# Nanobody variants against a glutaredoxin

The target is a glutaredoxin from Gammaproteobacteria.

Target sequence: MIQVGDLLTRPTKMKRSPQDQQQVAEACQQLALYQLPRCPFCIKVRRAMHKLNLPIEKRNVNPGSPHRDALMAGGGRVKSPCLRIEENGETRWMYESNDIIAYLQQRFG

Starting nanobody, numbered sequentially along the chain: QVQLQESGGGLVQAGGSLRLSCAASGTISNILFMGWYRQAPGKEREFVATIDWGGETYYADSVKGRFTISRDNAKNTVYLQMNSLKPEDTAVYYCAVDIAEGSDYYELIEYWGQGTQVTVSS

Every structure and outcome here is a prediction, and none rests on a binding measurement.

## CDR3 and the aromatics of the other loops

The first variant applies Y58S+S103R+D104Y+Y105F to the starting design, which serves as the current lead until a variant beats it. Binder Y58, in CDR2, rests against target N62. In CDR3, S103 grazes target F41, D104 grazes F41 and S97, and Y105 lies against K79 and E96. The variant underperforms badly in silico. S58 has no lasting contact, R103 and Y104 only skim the target, and F105 keeps the tyrosine's partners. Losing the ring at 58 may contribute, as may making the loop more positive near a target rich in lysine and arginine.

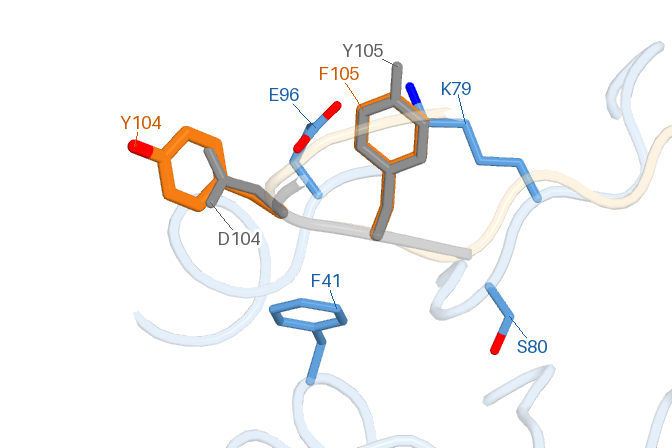
Y105F and D104Y near target F41, K79, S80 and E96, with old side chains in gray, new ones in orange and target residues in blue. In every panel, a dashed line is a polar contact in that particular model; some don't hold up in repeat predictions, and the text doesn't count them.

D98N+Y106N changes two CDR3 residues. Binder D98 forms a salt bridge with target R68, while Y106 covers target C39, P40 and F41 and shares a backbone hydrogen bond with S80. The pair is expected to reduce affinity sharply, and the model cannot place the nanobody reliably. Asparagine supplies neither the charge of aspartate nor the broad face of tyrosine, so either loss could be responsible.

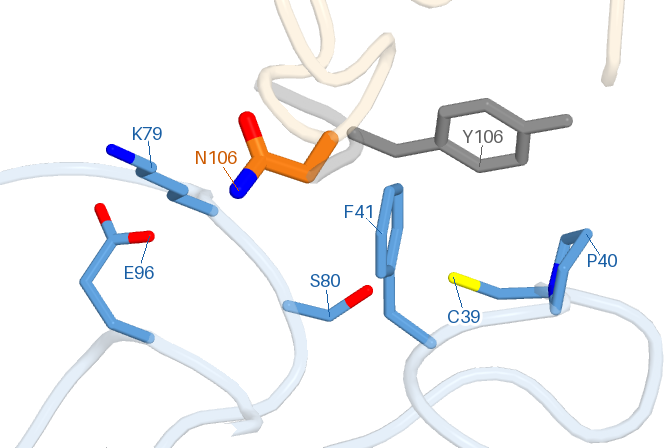
Y106N beside target C39, P40, F41, K79, S80 and E96.

Next is F33S+S103R+Y105R+L108A. Binder F33, in CDR1, sits against target L36, N62 and P63. L108 touches target L36 and V78 and hydrogen-bonds to the V78 backbone, while S103 is at the edge of target F41 and Y105 meets K79 and E96. This variant is far less likely to bind, by the model, and has no dependable docking position. It shrinks both hydrophobic side chains around target L36 and adds two positive charges, a plausible double penalty.

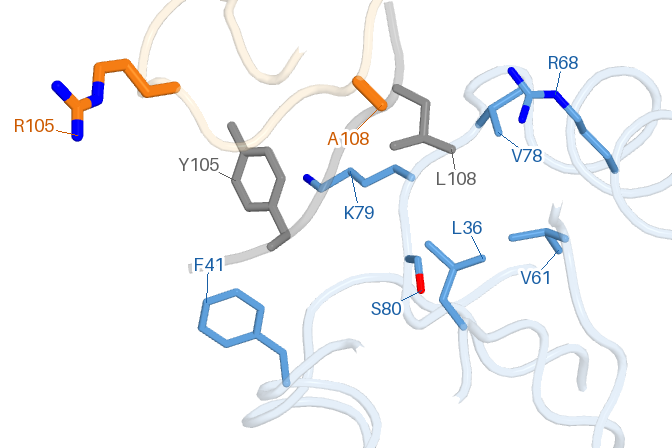
Y105R and L108A, overlaid on the earlier design's pose, with target L36, F41, V61, R68, V78, K79 and S80.

F33R+Y58N replaces the two binder rings that share target N62, of which F33 also reaches L36 and P63. The result is much inferior by the score. With the pose uncertain, new contacts cannot be read, but a charged arginine seems a poor match for a surface of leucine and proline.

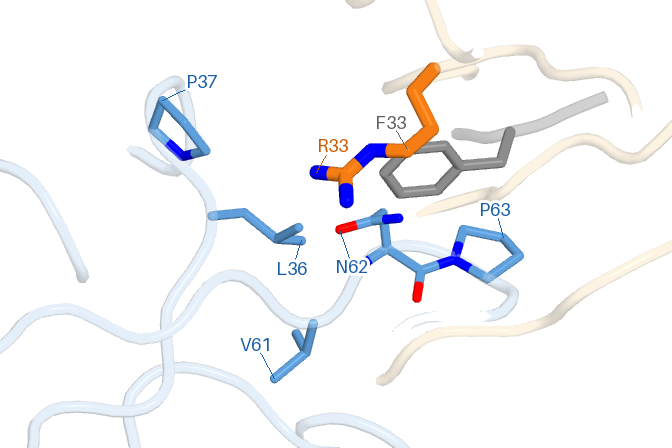
F33R among target L36, P37, V61, N62 and P63.

## Positions 103 and 105 of CDR3

S103T adds a methyl group to a binder serine that just brushes target F41. Predicted affinity is essentially unchanged, and the edit is not kept. Threonine makes the same glancing contact, probably too peripheral for the extra carbon to matter.

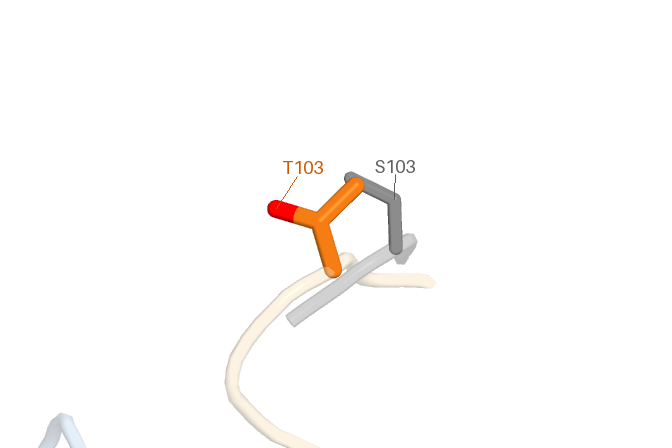
S103T, with no target residue near enough to be drawn.

S103N puts an amide on the same residue at the fringe of target F41. It performs about level with the current lead in silico and is also left behind. N103 still only grazes F41, but neighbouring binder D104 gains a salt bridge with target K44 and a hydrogen bond to target N98. D104 also comes close to the like charge of target E96, which may offset those gains.

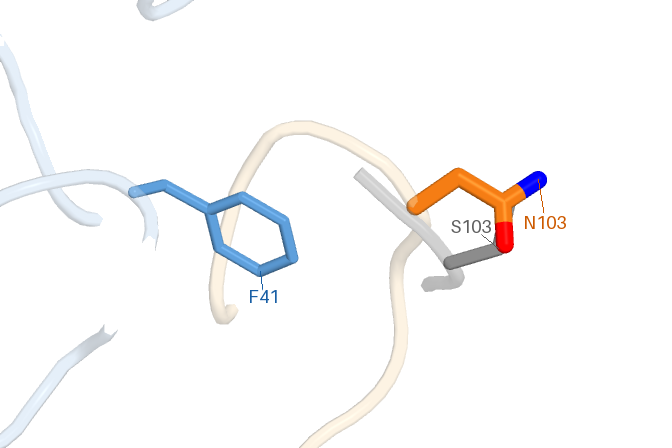
S103N next to target F41.

In Y58D+Y105W, the binder gives up one tyrosine on target N62 and another on target K79 and E96. The change is predicted to diminish binding severely, leaving no trustworthy pose. Aspartate removes a ring from one site and tryptophan may crowd the other, but the two effects cannot be separated.

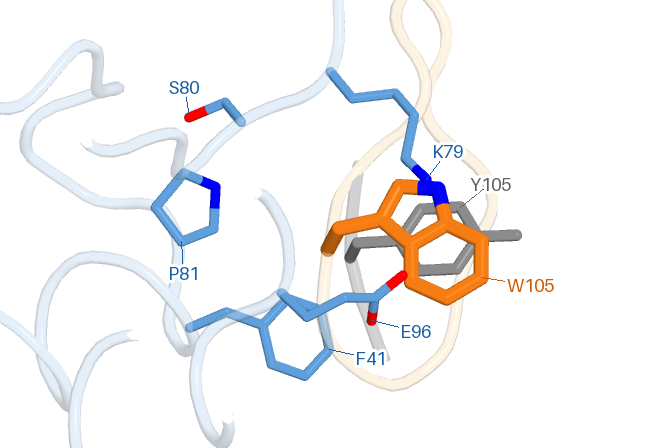
Y105W with target F41, K79, S80, P81 and E96.

## CDR2 and the target-facing side of CDR3

T50L+D52I makes CDR2 more hydrophobic. Binder T50 touches target P63, and D52 pairs with target R38. By the model, this variant is much less likely to bind, and its placement is unresolved. Leucine may be too large for the space beside P63, and isoleucine offers R38 no countercharge.

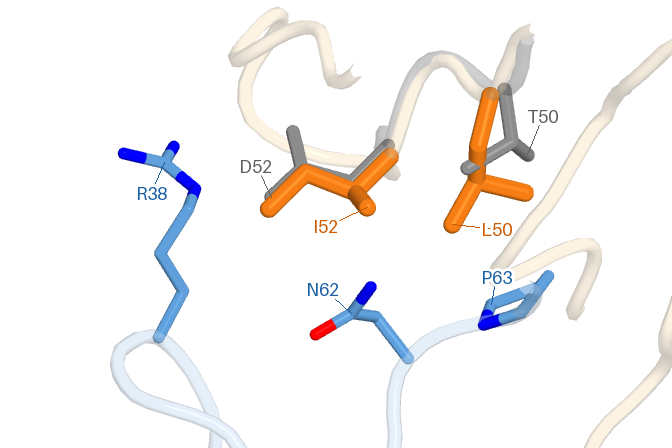
T50L and D52I, overlaid on the earlier design's pose, near target R38, N62 and P63.

G54K+L108F enlarges a CDR2 glycine that skims target R38 and the CDR3 leucine that meets target L36 and V78. A large drop in affinity is expected. Yet K54 now lies against R38, and F108 adds target V61 and R68 while keeping the leucine's contacts and backbone bond. More contact is not necessarily better contact: the lysine puts positive charge beside an arginine, and the phenylalanine may be a tight fit. Binder D104 also moves near the like-charged target E96.

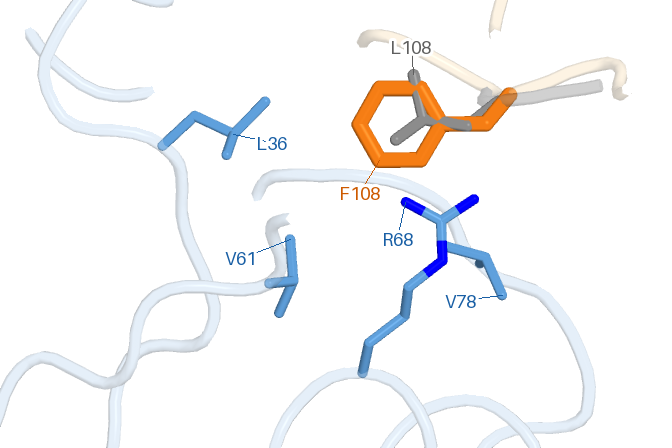
L108F among target L36, V61, R68 and V78.

Y58Q+S103N+Y105Q+Y106L removes three binder tyrosines: Y58 on target N62, Y105 on K79 and E96, and Y106 on C39, P40 and F41. It also alters S103, at the margin of F41. In silico it underperforms by a wide gap. Q58 only brushes N62 and P63, N103 loses touch, and Q105 hydrogen-bonds to K79. L106 preserves the backbone bond to target S80, but of the tyrosine's other partners it holds only C39. Since S103N is neutral alone, the lost aromatic surface is the likelier cause.

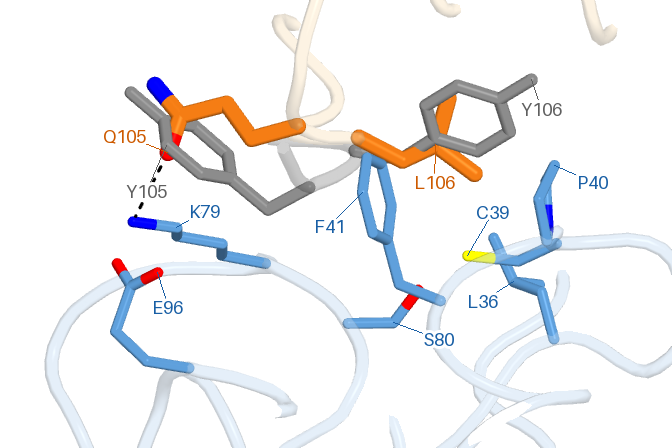
Y106L and Y105Q with target L36, C39, P40, F41, K79, S80 and E96.

Y105G deletes the binder side chain that lies against target K79 and E96. This edit is predicted to boost binding, and the variant becomes the current lead. G105 makes only light contact with target F41, K79, S80 and P81. Binder D104, however, now forms a salt bridge with target K44 and settles against E96 despite their shared charge. Glycine's small size and backbone freedom probably let the loop seat better. The salt bridge is unlikely to be the whole explanation, because S103N produces it too without an overall gain.

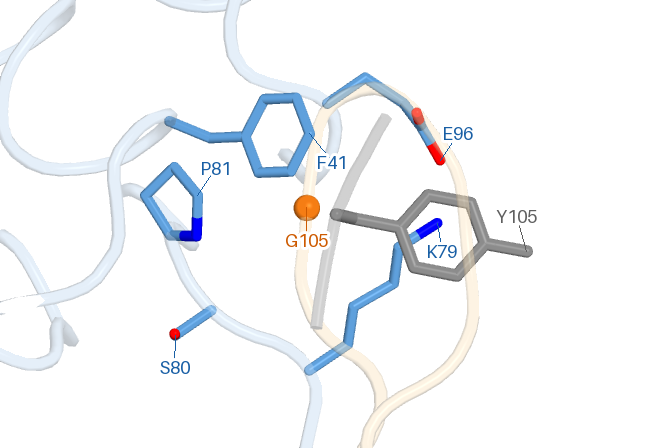
Y105G near target F41, K79, S80, P81 and E96.

## Around target R38, R68 and the C39 loop

G54Y+A100P is built on the new lead. Binder G54 has just a faint contact with target R38, and A100, in CDR3, has no persistent partner. The variant is superior by the score, so both edits are carried forward. Y54 lies against R38, while binder D52 loses its salt bridge to that arginine and P100 stays off the target. An aromatic ring can favor a guanidinium group where the earlier lysine would repel it, and proline may stiffen CDR3. Neither edit is tested alone.

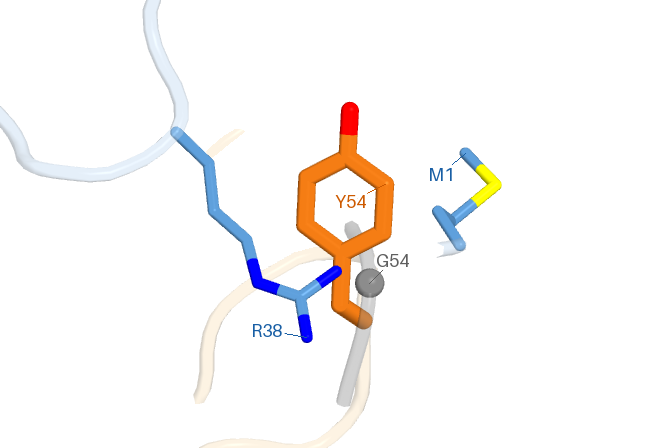
G54Y with target M1 and R38.

E110Q neutralizes a CDR3 glutamate that forms a salt bridge with target R68. The model finds binding about as likely as before, and the current lead keeps E110. Q110 retains only a slight touch on R68. That bridge seems dispensable, perhaps because binder D98 also pairs with the arginine.

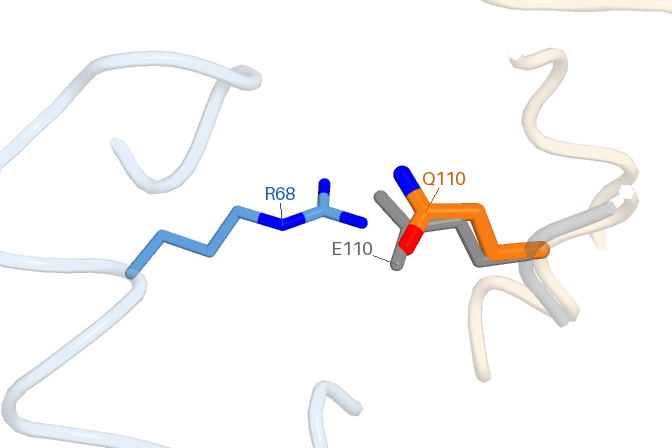
E110Q beside target R68.

F33L+Y106H changes the binder ring on target L36, N62 and P63 together with the one on target C39, P40 and F41. These edits are expected to reduce affinity greatly, and no convincing pose emerges. Leucine is still hydrophobic and histidine is still aromatic, so size and shape appear to matter at one site or both.

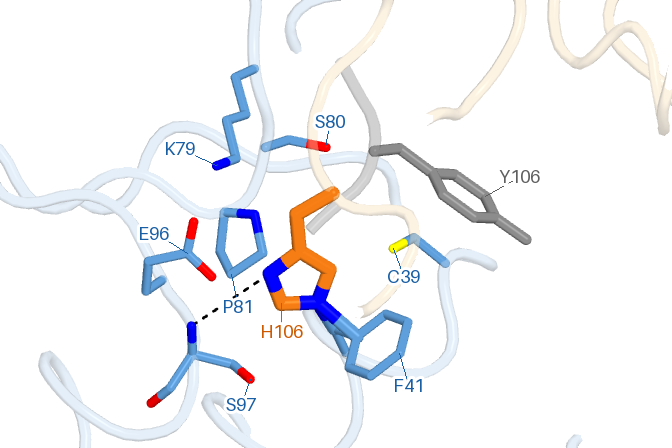
Y106H with target C39, F41, K79, S80, P81, E96 and S97.

I28T+S29D+E56D+Y106W spans all three loops. Binder I28 and S29 in CDR1 and E56 in CDR2 have no stable target contact, while Y106 covers target C39, P40 and F41. The variant outperforms the current lead in silico and replaces it. D56 forms a salt bridge with target R38. W106 extends to R38 as well, keeping the tyrosine's partners and the backbone bond to target S80. T28 and D29 remain away from the target. The larger ring and the new charge pair are the likely contributors, though their shares are unknown.

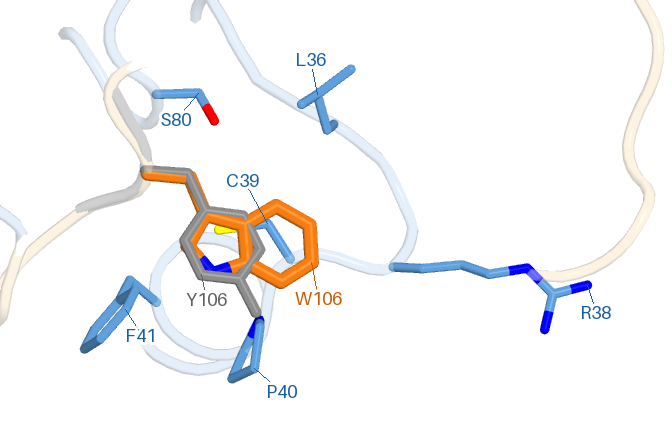
Y106W among target L36, R38, C39, P40, F41 and S80.

## Positions 105 to 108 and their companions in CDR1 and CDR2

Y58F+G105R takes the hydroxyl off the binder tyrosine at target N62 and adds a long side chain to the glycine that skims target F41, K79, S80 and P81. Predicted binding diminishes steeply. F58 still meets N62 and binder W106 gains target L36, but R105 finds no steady partner. Binder D104 loses its salt bridge to target K44, its contact with E96 and its backbone bond to S97. The arginine probably unseats this stretch of loop, although a role for the missing hydroxyl is not excluded.

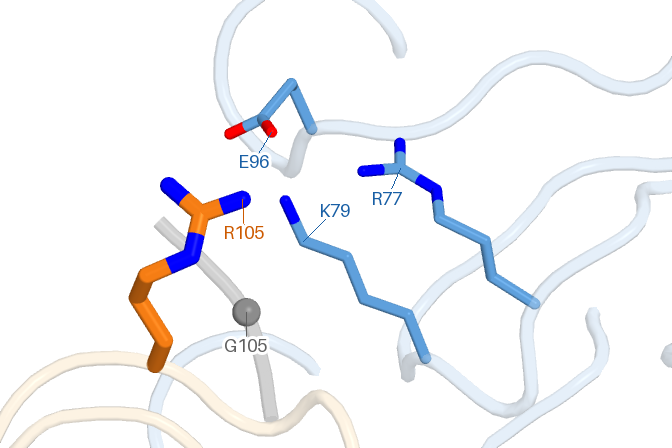
G105R with target R77, K79 and E96, the old binder overlaid on the new pose.

F33L+L108P alters both binder residues that touch target L36. F33 also meets target N62 and P63, and L108 lies against V78 and bonds to its backbone. By the score the variant is far inferior, and the model cannot settle on a complex. Proline has no amide hydrogen and restricts the chain, so it could disrupt the pairing with V78. F33L, present in an earlier large loss, is also a suspect.

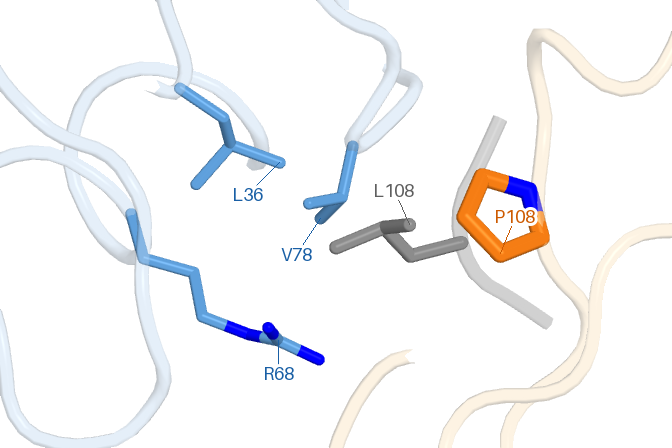
L108P, overlaid on the earlier design's pose, near target L36, R68 and V78.

Y58H+W106D exchanges the binder tyrosine on target N62 and the tryptophan spanning target R38 through F41. Affinity is expected to fall heavily. H58 keeps N62, while D106 holds F41 and the S80 backbone bond and gains a salt bridge with target K79. However, D106 gives up R38, C39 and P40 and sits near the like charge of target E96. Binder D104 also stops resting on target N98, and L108 leaves L36. A new charge pair seems a poor trade for broad aromatic coverage.

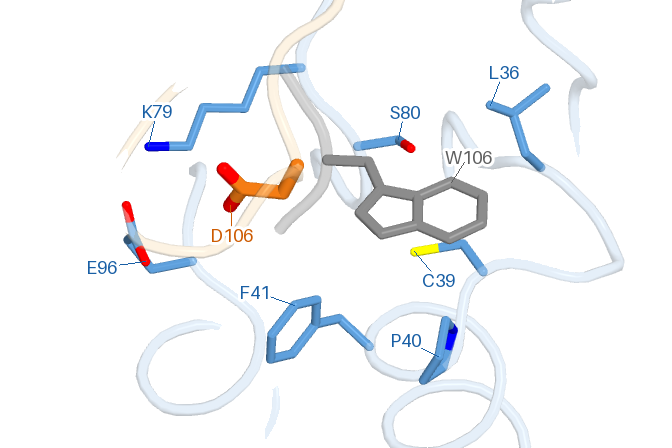
W106D with target L36, C39, P40, F41, K79, S80 and E96.

Y54K+D56E+G105Y+L108A changes both binder Y54 and D56, which engage target R38. It also changes G105, lightly touching target F41, K79, S80 and P81, and L108, on target L36 and V78. The model rates binding as much less likely and gives no reliable pose. Undoing Y105G is a probable cost, and lysine beside R38 and a shortened side chain at 108 may add to it.

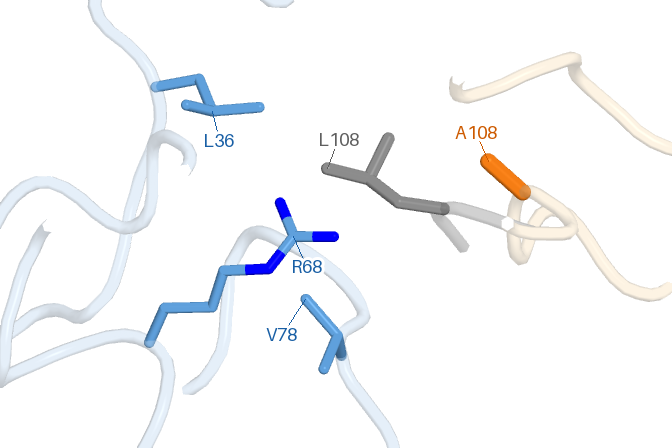
L108A, overlaid on the earlier design's pose, with target L36, R68 and V78.

## What this glutaredoxin wants from a binder

The best design carries I28T+S29D+G54Y+E56D+A100P+Y105G+Y106W. It far outperforms the starting nanobody in silico, and its interface is modelled with confidence.

Final sequence: QVQLQESGGGLVQAGGSLRLSCAASGTTDNILFMGWYRQAPGKEREFVATIDWYGDTYYADSVKGRFTISRDNAKNTVYLQMNSLKPEDTAVYYCAVDIPEGSDGWELIEYWGQGTQVTVSS

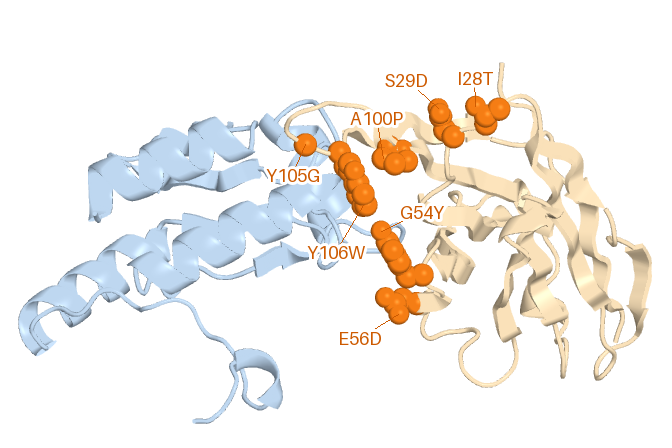
The whole final complex, with the target in pale blue, the binder in pale orange and side chains that differ from the start as orange spheres.

The predictions favor a large aromatic at binder 106, with tryptophan covering target R38, C39, P40 and F41. Leucine at 108 fits against target L36 and V78, and the backbones of 106 and 108 bond to target S80 and V78. Binder F33, F47, T50 and Y58 together cover the target's N62 to G64 loop. Every variant that changes 33, 50, 58 or 108 is predicted to be much worse, though always alongside other edits, and F47 is untested.

Around this core, the model favors acidic side chains facing the target's basic ones: binder D56 with R38, D98 with R68, D104 with K44 and E107 with R77. Tyrosine at 54 gives R38 an aromatic neighbour. Glycine at 105 is the only gain traced to a single edit, and it apparently lets D104 settle into hydrogen bonds with target S97 and N98. Binder 103 tolerates small polar residues, and 110 can lose its charge at little predicted cost.

The predictions argue against adding lysine or arginine at this interface, putting bulk back at 105, and shrinking the side chains at 33, 106 or 108. A new contact or salt bridge is not enough in itself, especially when it costs hydrophobic coverage or disturbs the seating of CDR3.